Fitting a nanobody to a helix and loop of a TfoX domain

How can one antibody loop satisfy greasy side chains, charged groups and exposed backbone all at once? That is the problem posed by this site on a TfoX N-terminal domain-containing protein from Roseivirga, where a helix runs into a loop bearing glutamate and lysine. Every structure and binding verdict here is computed, and none has been tested by experiment.

Target: MAATPPPEKNLKQFQYAVSLVPEMELKGKNMWYTSMNGNMYTYMGKEGVLGIRLGKEDYSAFRAKYKVGDLKSYGAVMREYVPLPQELFGDEPLLKKYMEMSHTYAKTLPPKPTKK

Starting nanobody: QVQLVESGGGSVQAGGSLRLSCAASGYTSSLNFFGWFRQAPGKEREGVAALYSPRGTTYYADSVKGRFTVSLDNAKNTVYLQMNSLKPEDTALYYCAAALVKISDWSTAYLYLYWGQGTQVTVSA

The two are predicted to dock like this:
């Protein structure tokens, strides 16, 4: 897999969003993401769209509010992920709220063993 | 816009010491993770040391443990790399790098957003 980075503008947006929640840790060698106990919960691929993982109620509400569809990675739908629209990056309190929601949801997920 | 400027490089005999500085300017209040990388001619860039500033946590490559120390002066927004007991194998262009966030694998250069231009360290036998 060639490591094609997202556009620099979008990488800065991702780091900024992650920085709003001090416990988040940026990871990745081919893509940028955050994870907790083996469960990924934020992600950015080469197209520069930041995706966050949300629980069922928040997932449905977000999609209805922002009229967004699925987040895809290499053609596959990323279950439970919503793509963040660009307008959120201009509203720091709201962006922080959604990043915190995703982080909180990730805490509820059962740990996964590291794949080998 | 964040800028990183390295200084303190130079030539030194094996066994000597150098202290590298990395002065950060611009929007620096959100920089939380600092790394030192190096690249010798014909080799890939490699992680040397890193620091997570909120906790003061430091990381070192095995090849430099016990010889190099990374530190931060918050008041000056300056990261230092104290290099003792230098060896010819330490000869390289040394880069400072920074990120806004905690990085899980400190040696992964791809995760750092901001980079300096580098400062040359040459260690003669």
């Amino acid at each position: 897999m060639a490591a094609t980075p997202p556009p620099e503008k979008n990488l800065k947006q991702f780091q900024y969003a992650v920085s709003l929640v001090p416990e988040m840790e940026l990871k990745g060698k081919n893509m940028w993401y955050t994870s907790m106990n083996g469960n990924m919960y934020t992600y950015m691929g080469k197209e520069g769209v930041l995706g966050i993982r949300l629980g069922k109620e928040d997932y449905s509400a977000f999609r209805a509010k922002y009229k967004v569809g699925d987040l895809k990675s290499y053609g596959a739908v990323m279950r439970e992920y919503v793509p963040l629209p660009q307008e959120l990056f201009g509203d720091e309190p709201l962006l922080k709220k959604y990043m915190e929601m995703s982080h909180t949801y990730a805490k509820t997920l059962p740990p996964k063993p590291t794949k080998k | 816009q964040v800028q990183l400027v390295e200084s303190g490089g130079g030539s030194v005999q094996a066994g000597g010491s150098l202290r590298l500085s990395c002065a950060a300017s611009g929007y620096t209040s959100s920089l939380n993770f600092f790394g030192w990388f190096r690249q010798a001619p014909g080799k890939e860039r490699e992680g040397v040391a890193a620091l997570y500033s909120p906790r003061g946590t430091t990381y070192y490559a095995d090849s430099v443990k016990g010889r190099f120390t990374v530190s931060l002066d918050n008041a000056k927004n300056t990261v230092y790399l104290q290099m003792n007991s230098l060896k010819p194998e330490d000869t390289a262009l040394y880069y400072c790098a920074a990120a806004l966030v905690k990085i899980s694998d400190w040696s992964t250069a791809y995760l750092y957003l901001y980079w300096g231009q580098g400062t040359q360290v040459t260690v003669s036998a």

Numbering is sequential along each chain, without an antibody scheme. In the contacts discussed, residues numbered up to 32 are the target's and those above 50 are the binder's. Swaps lie in the binder's CDR3 loop unless noted, and each mutant is built from and compared with the best design so far.

Do L100V, S104G, L111P and L113I together leave the target bound more firmly?

Result: No, far less firmly, the prediction says. Originally, the binder's Leu100 and Leu111 make backbone hydrogen bonds to target Gln15, Ser104 pairs backbones with Leu26, and Leu113 rests on the helix. The mutant has no reliable pose. Proline's constraint and glycine's flexibility could both disturb the loop, but neither is tested alone.

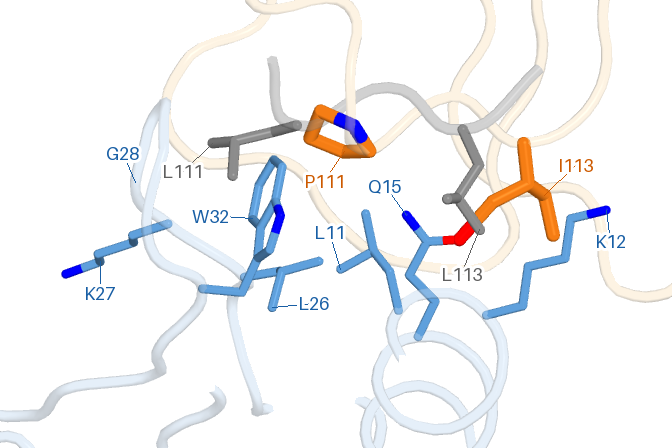
L111P and L113I near target Leu11, Gln15 and Trp32, with old side chains gray, new ones orange and target residues blue. Each close-up shows one of several predicted models, with close polar atoms joined by dashes; the text follows the consensus of the predictions, so the two can differ.

Which word fits the predicted binding of D105Q, stronger or weaker?

Result: Weaker. The binder's Asp105 only grazes target Lys29, whereas glutamine lies against Lys27 and Gly28 and hydrogen-bonds to the Gly28 backbone. However, binder Lys102 loses its salt bridge to Glu25. That loss, or removing a negative charge near lysines, may outweigh the gains.

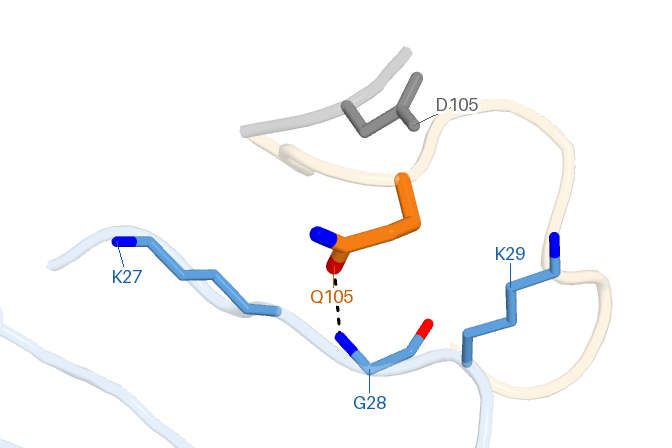
D105Q beside target Lys27, Gly28 and Lys29.

Do P54A in CDR2, L100R, K102R and Y110S compromise binding?

Result: Yes, predicted binding suffers badly. Binder Pro54 has no lasting contact, but Leu100 sits on target Gln15 and Tyr16, Lys102 pairs with Glu25, and Tyr110 covers Pro5, Lys29, Met31 and Trp32. No dependable complex emerges, and the blame cannot be divided.

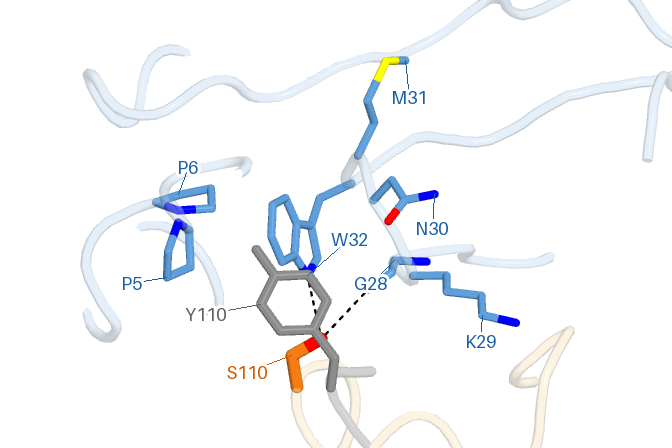
Y110S near target Pro5, Lys29, Met31 and Trp32.

If the design acquires V101W, which way would binding move?

Result: Sharply downward, by prediction. The binder's Val101 nestles among target Gln15, Val18, Ser19 and Leu26. With tryptophan, the nanobody cannot be placed with confidence, suggesting that the loop as it stands does not accommodate the large ring.

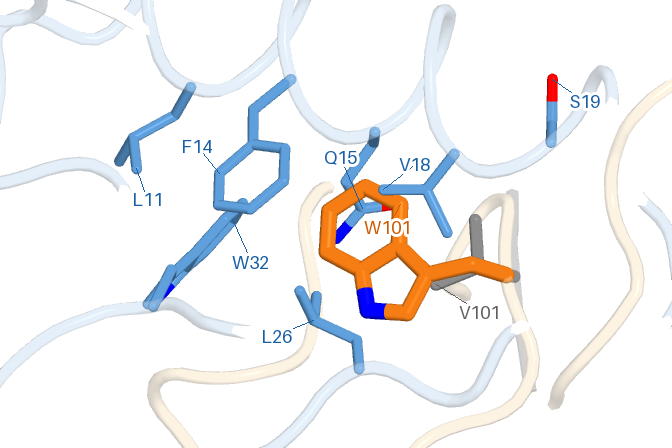
V101W laid onto the earlier design's pose, near target Gln15, Val18, Ser19 and Leu26.

Would L100I, S104R, D105E and Y114W give a firmer hold?

Result: No, a looser one is predicted. Binder Leu100 and Ser104 hydrogen-bond to the target, while Asp105 and Tyr114 merely brush Lys29 and Lys12. The mutant's placement is uncertain. Arginine near target Lys27 could be repelled, though that is only one candidate explanation.

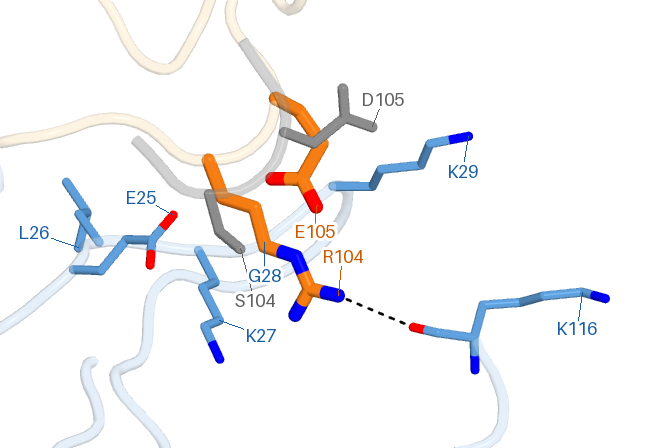
S104R and D105E along target Glu25 through Lys29.

Stronger or weaker: what is expected of L100F, V101T, Y110M and L111R?

Result: Much weaker in the model, with no trustworthy pose. All four original side chains lie against the target. Binder Leu111 meets Leu26, Lys27 and Trp32, a largely greasy spot beside a positive charge, so arginine plausibly suits it poorly. The other swaps may also contribute.

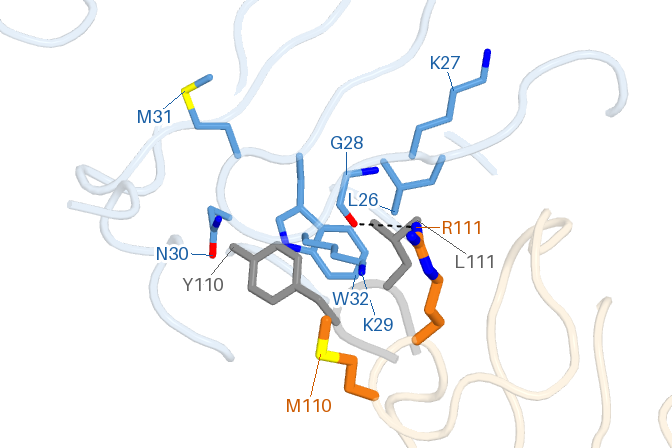
L111R and Y110M near target Leu26, Lys27, Met31 and Trp32.

Does L100G harm binding?

Result: Yes, the predicted binding is compromised, and the pose becomes uncertain. Glycine could in principle keep binder Leu100's backbone hydrogen bond to target Gln15, but it has no side chain to lay on Gln15 and Tyr16. Lost packing and a floppier loop are likely costs.

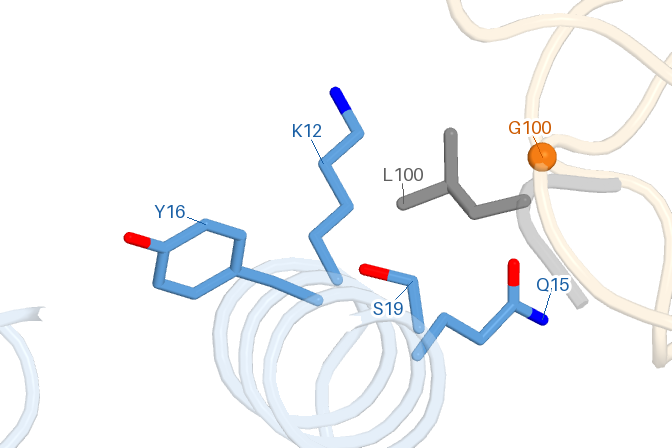
L100G facing target Lys12, Gln15, Tyr16 and Ser19.

Suppose the design takes Y52F in CDR2, S104N, T108Q and L111W. Where would binding go?

Result: Upward, by prediction, and this becomes the best design so far. Binder Trp111 keeps leucine's contacts and adds target Leu11 and Gly28. Asn104 retains the backbone pairing with Leu26 and adds a hydrogen bond to Glu25. Phe52, unlike the tyrosine, touches Glu23, as does Arg55. Gln108 loses threonine's faint contact with Gly28, and Lys102 loses its salt bridge. The broader ring and new hydrogen bond plausibly help, but no swap can be credited alone.

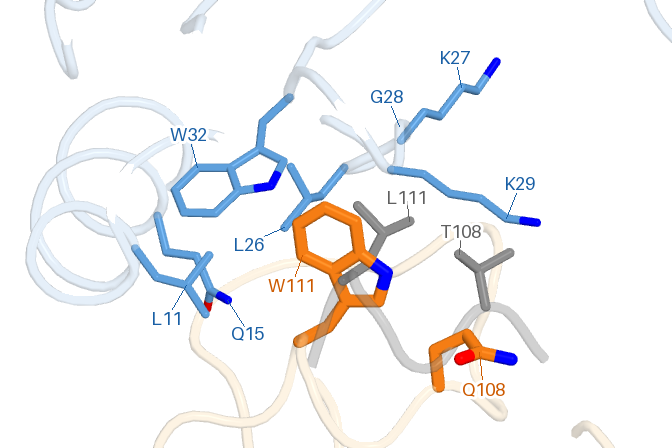
L111W and T108Q near target Leu11, Leu26, Gly28 and Trp32.

On this new design, do V101W and W106F leave the target more firmly bound?

Result: Yes, more firmly in the model, and both are kept. Binder Trp101 gives up valine's contacts with target Gln15 and Leu26, keeps Val18 and Ser19, reaches Pro22 and hydrogen-bonds to the Met24 backbone. Position 106 makes no consistent contact either way. Lys102 regains its salt bridge and Tyr110 bonds to the Gly28 and Lys29 backbone, while Phe52 and Arg55 leave Glu23. Since V101W alone fares badly in the starting design, its value apparently depends on the surrounding residues.

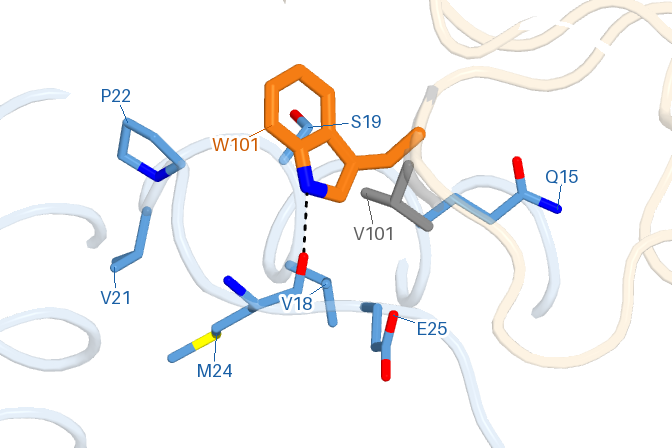
V101W near target Val18, Ser19, Pro22 and Met24.

Is Y110S predicted to bind more strongly or more weakly?

Result: More strongly, so it is carried forward. The binder's Tyr110 lies on target Lys29 and makes two hydrogen bonds to the loop backbone, whereas serine hardly reaches Leu11. Yet Gln108 now settles on Lys29, and Trp111 bonds to the Gly28 backbone. Removing the ring seems to make room for its neighbors. The earlier mutant containing Y110S has three other swaps and lacks these two neighbors.

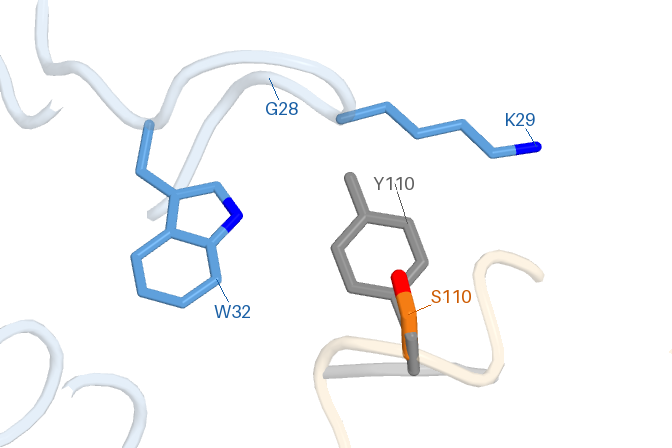
Y110S beside target Gly28, Lys29 and Trp32.

Is binding compromised by W101V, Q108T, S110I and W111L?

Result: Yes, severely, according to the prediction. Three swaps restore starting residues, removing binder side chains that hydrogen-bond to the backbone at target Met24 and Gly28. The fourth puts isoleucine in place of the nearly contact-free Ser110. No convincing pose remains, perhaps because both large rings are gone.

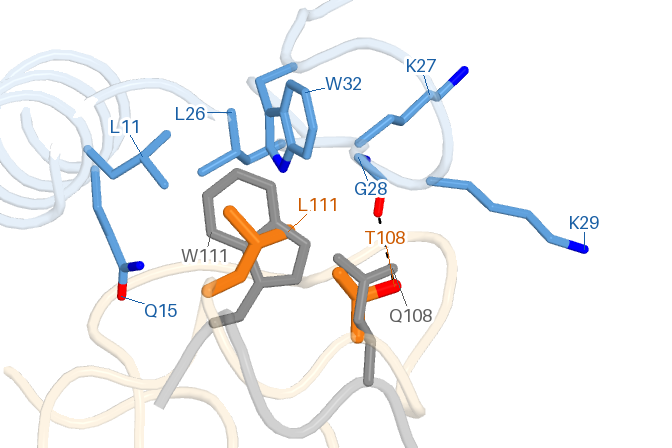
W111L and Q108T near target Leu26, Gly28, Lys29 and Trp32.

Which direction would Y114I take binding?

Result: Steeply downward in the model, leaving no reliable pose. Binder Tyr114 only skims target Lys12, so its contacts do not explain the drop. It may help support CDR3's shape.

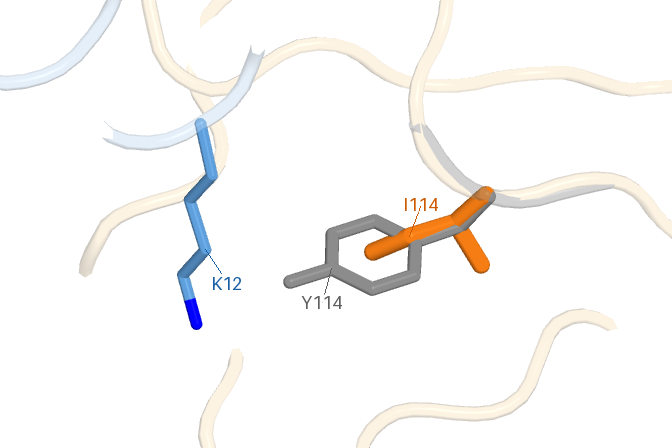
Y114I laid onto the earlier design's pose, near target Lys12.

Do W101T and W111L tighten the grip?

Result: No, the predicted grip is much looser. Binder Thr101 meets target Gln15, Val18, Ser19 and Leu26, but loses Pro22 and the bond to Met24. Leu111 loses Leu11, Phe14 and the bond to Gly28. Gln108 also releases Gly28 and Leu113 leaves Leu11, while Leu100 and Tyr114 gain contact with Lys12. The smaller side chains apparently cannot replace tryptophan's combination of broad surface and hydrogen-bond donor.

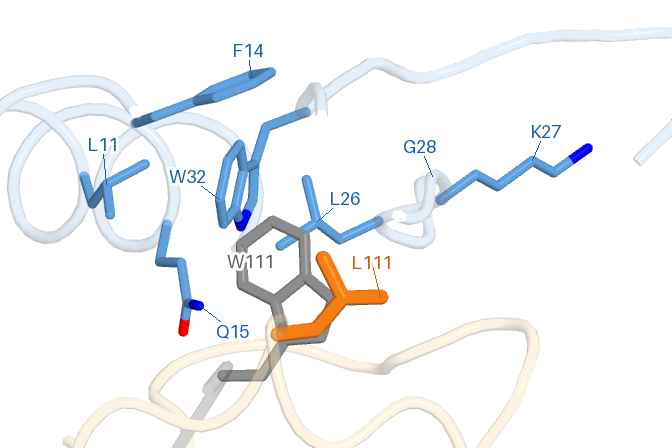
W111L among target Leu11, Phe14, Leu26, Gly28 and Trp32.

With N104E and S110R, is the forecast stronger or weaker?

Result: Far weaker. Binder Glu104 keeps the backbone pairing with target Leu26, but trades asparagine's hydrogen bond to Glu25 for a close approach of two negative charges. Arg110 reaches farther than serine, touching Trp32 and bonding to the Lys29 backbone, while Gln108 loses its bond to Gly28. Repulsion and crowding may both contribute.

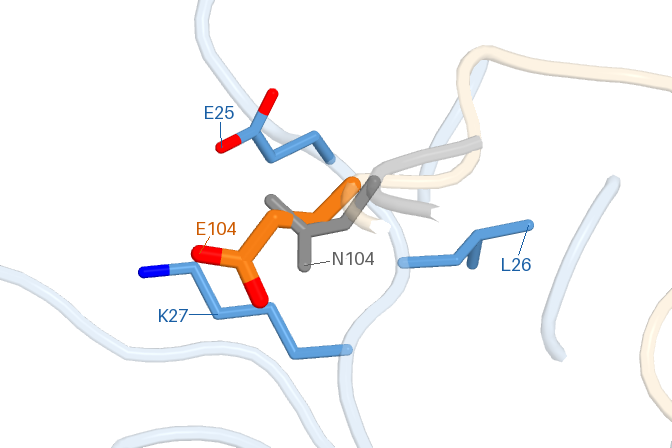
N104E beside target Glu25, Leu26 and Lys27.

Does I103D damage binding?

Result: Yes, the predicted damage is large, and no pose is credible. Binder Ile103 has only slight contact with target Leu26, too little to explain this. It sits between the two residues that pair with Leu26's backbone, so a charge here may unsettle that stretch.

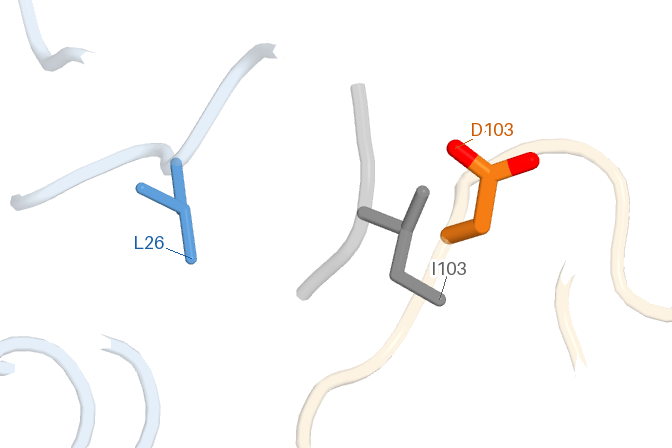
I103D next to target Leu26.

If L100F, I103V, N104D and S110I are introduced, how would binding shift?

Result: Far downward, by prediction, with no dependable placement. Binder Leu100 rests on the helix and Asn104 bonds to target Glu25, while Ile103 and Ser110 contribute little direct contact. Aspartate could repel Glu25, as glutamate appears to, but four simultaneous swaps leave the cause open.

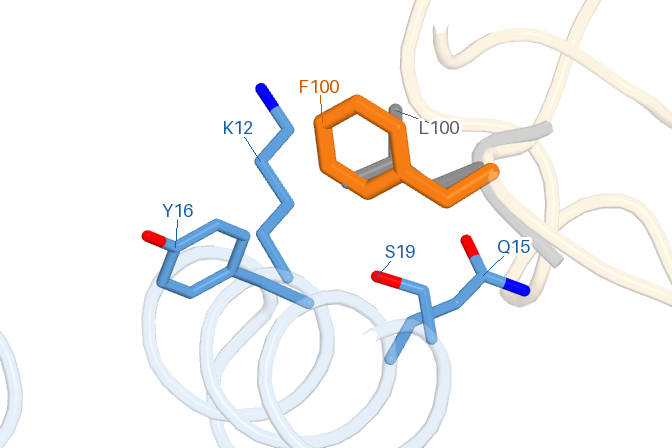
L100F facing target Lys12, Gln15, Tyr16 and Ser19.

The best design overall carries Y52F, V101W, S104N, W106F, T108Q, Y110S and L111W. Its interface is modelled with confidence, and it is predicted to bind far better than the starting nanobody.

Final nanobody: QVQLVESGGGSVQAGGSLRLSCAASGYTSSLNFFGWFRQAPGKEREGVAALFSPRGTTYYADSVKGRFTVSLDNAKNTVYLQMNSLKPEDTALYYCAAALWKINDFSQASWYLYWGQGTQVTVSA

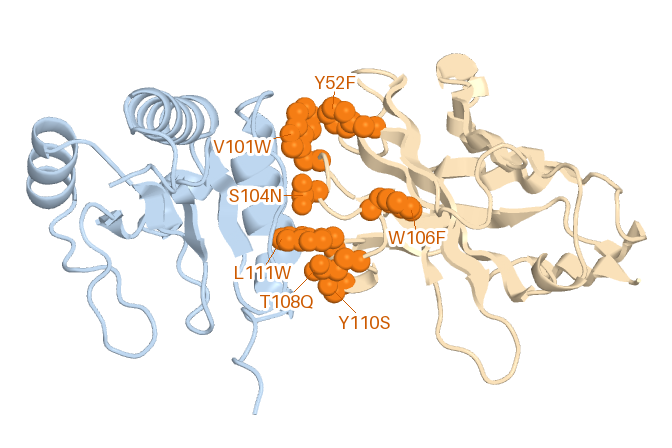
The whole final complex, with the target pale blue, the binder pale orange and side chains that differ from the start as orange spheres.

So what does this target want? The predictions favor a CDR3 that covers nonpolar surface while hydrogen-bonding to exposed backbone. Binder Leu100 and Leu113 lie along the helix. Tryptophan at 111 spans target Leu11, Phe14, Leu26 and Trp32 and bonds to Gly28. Tryptophan at 101, favored only with the accompanying swaps, covers Val18, Ser19 and Pro22 and bonds to Met24. Positive Lys102 and neutral, polar Asn104 complement Glu25 while pairing backbones with Leu26. Gln108 supplies another bond to Gly28, apparently helped by a small serine at 110.

The predictions argue against shrinking both tryptophans, stripping the side chain from 100, or placing an acid at 103 or, probably, 104. They also favor keeping Asp105 and Tyr114, even though both make little contact with the target.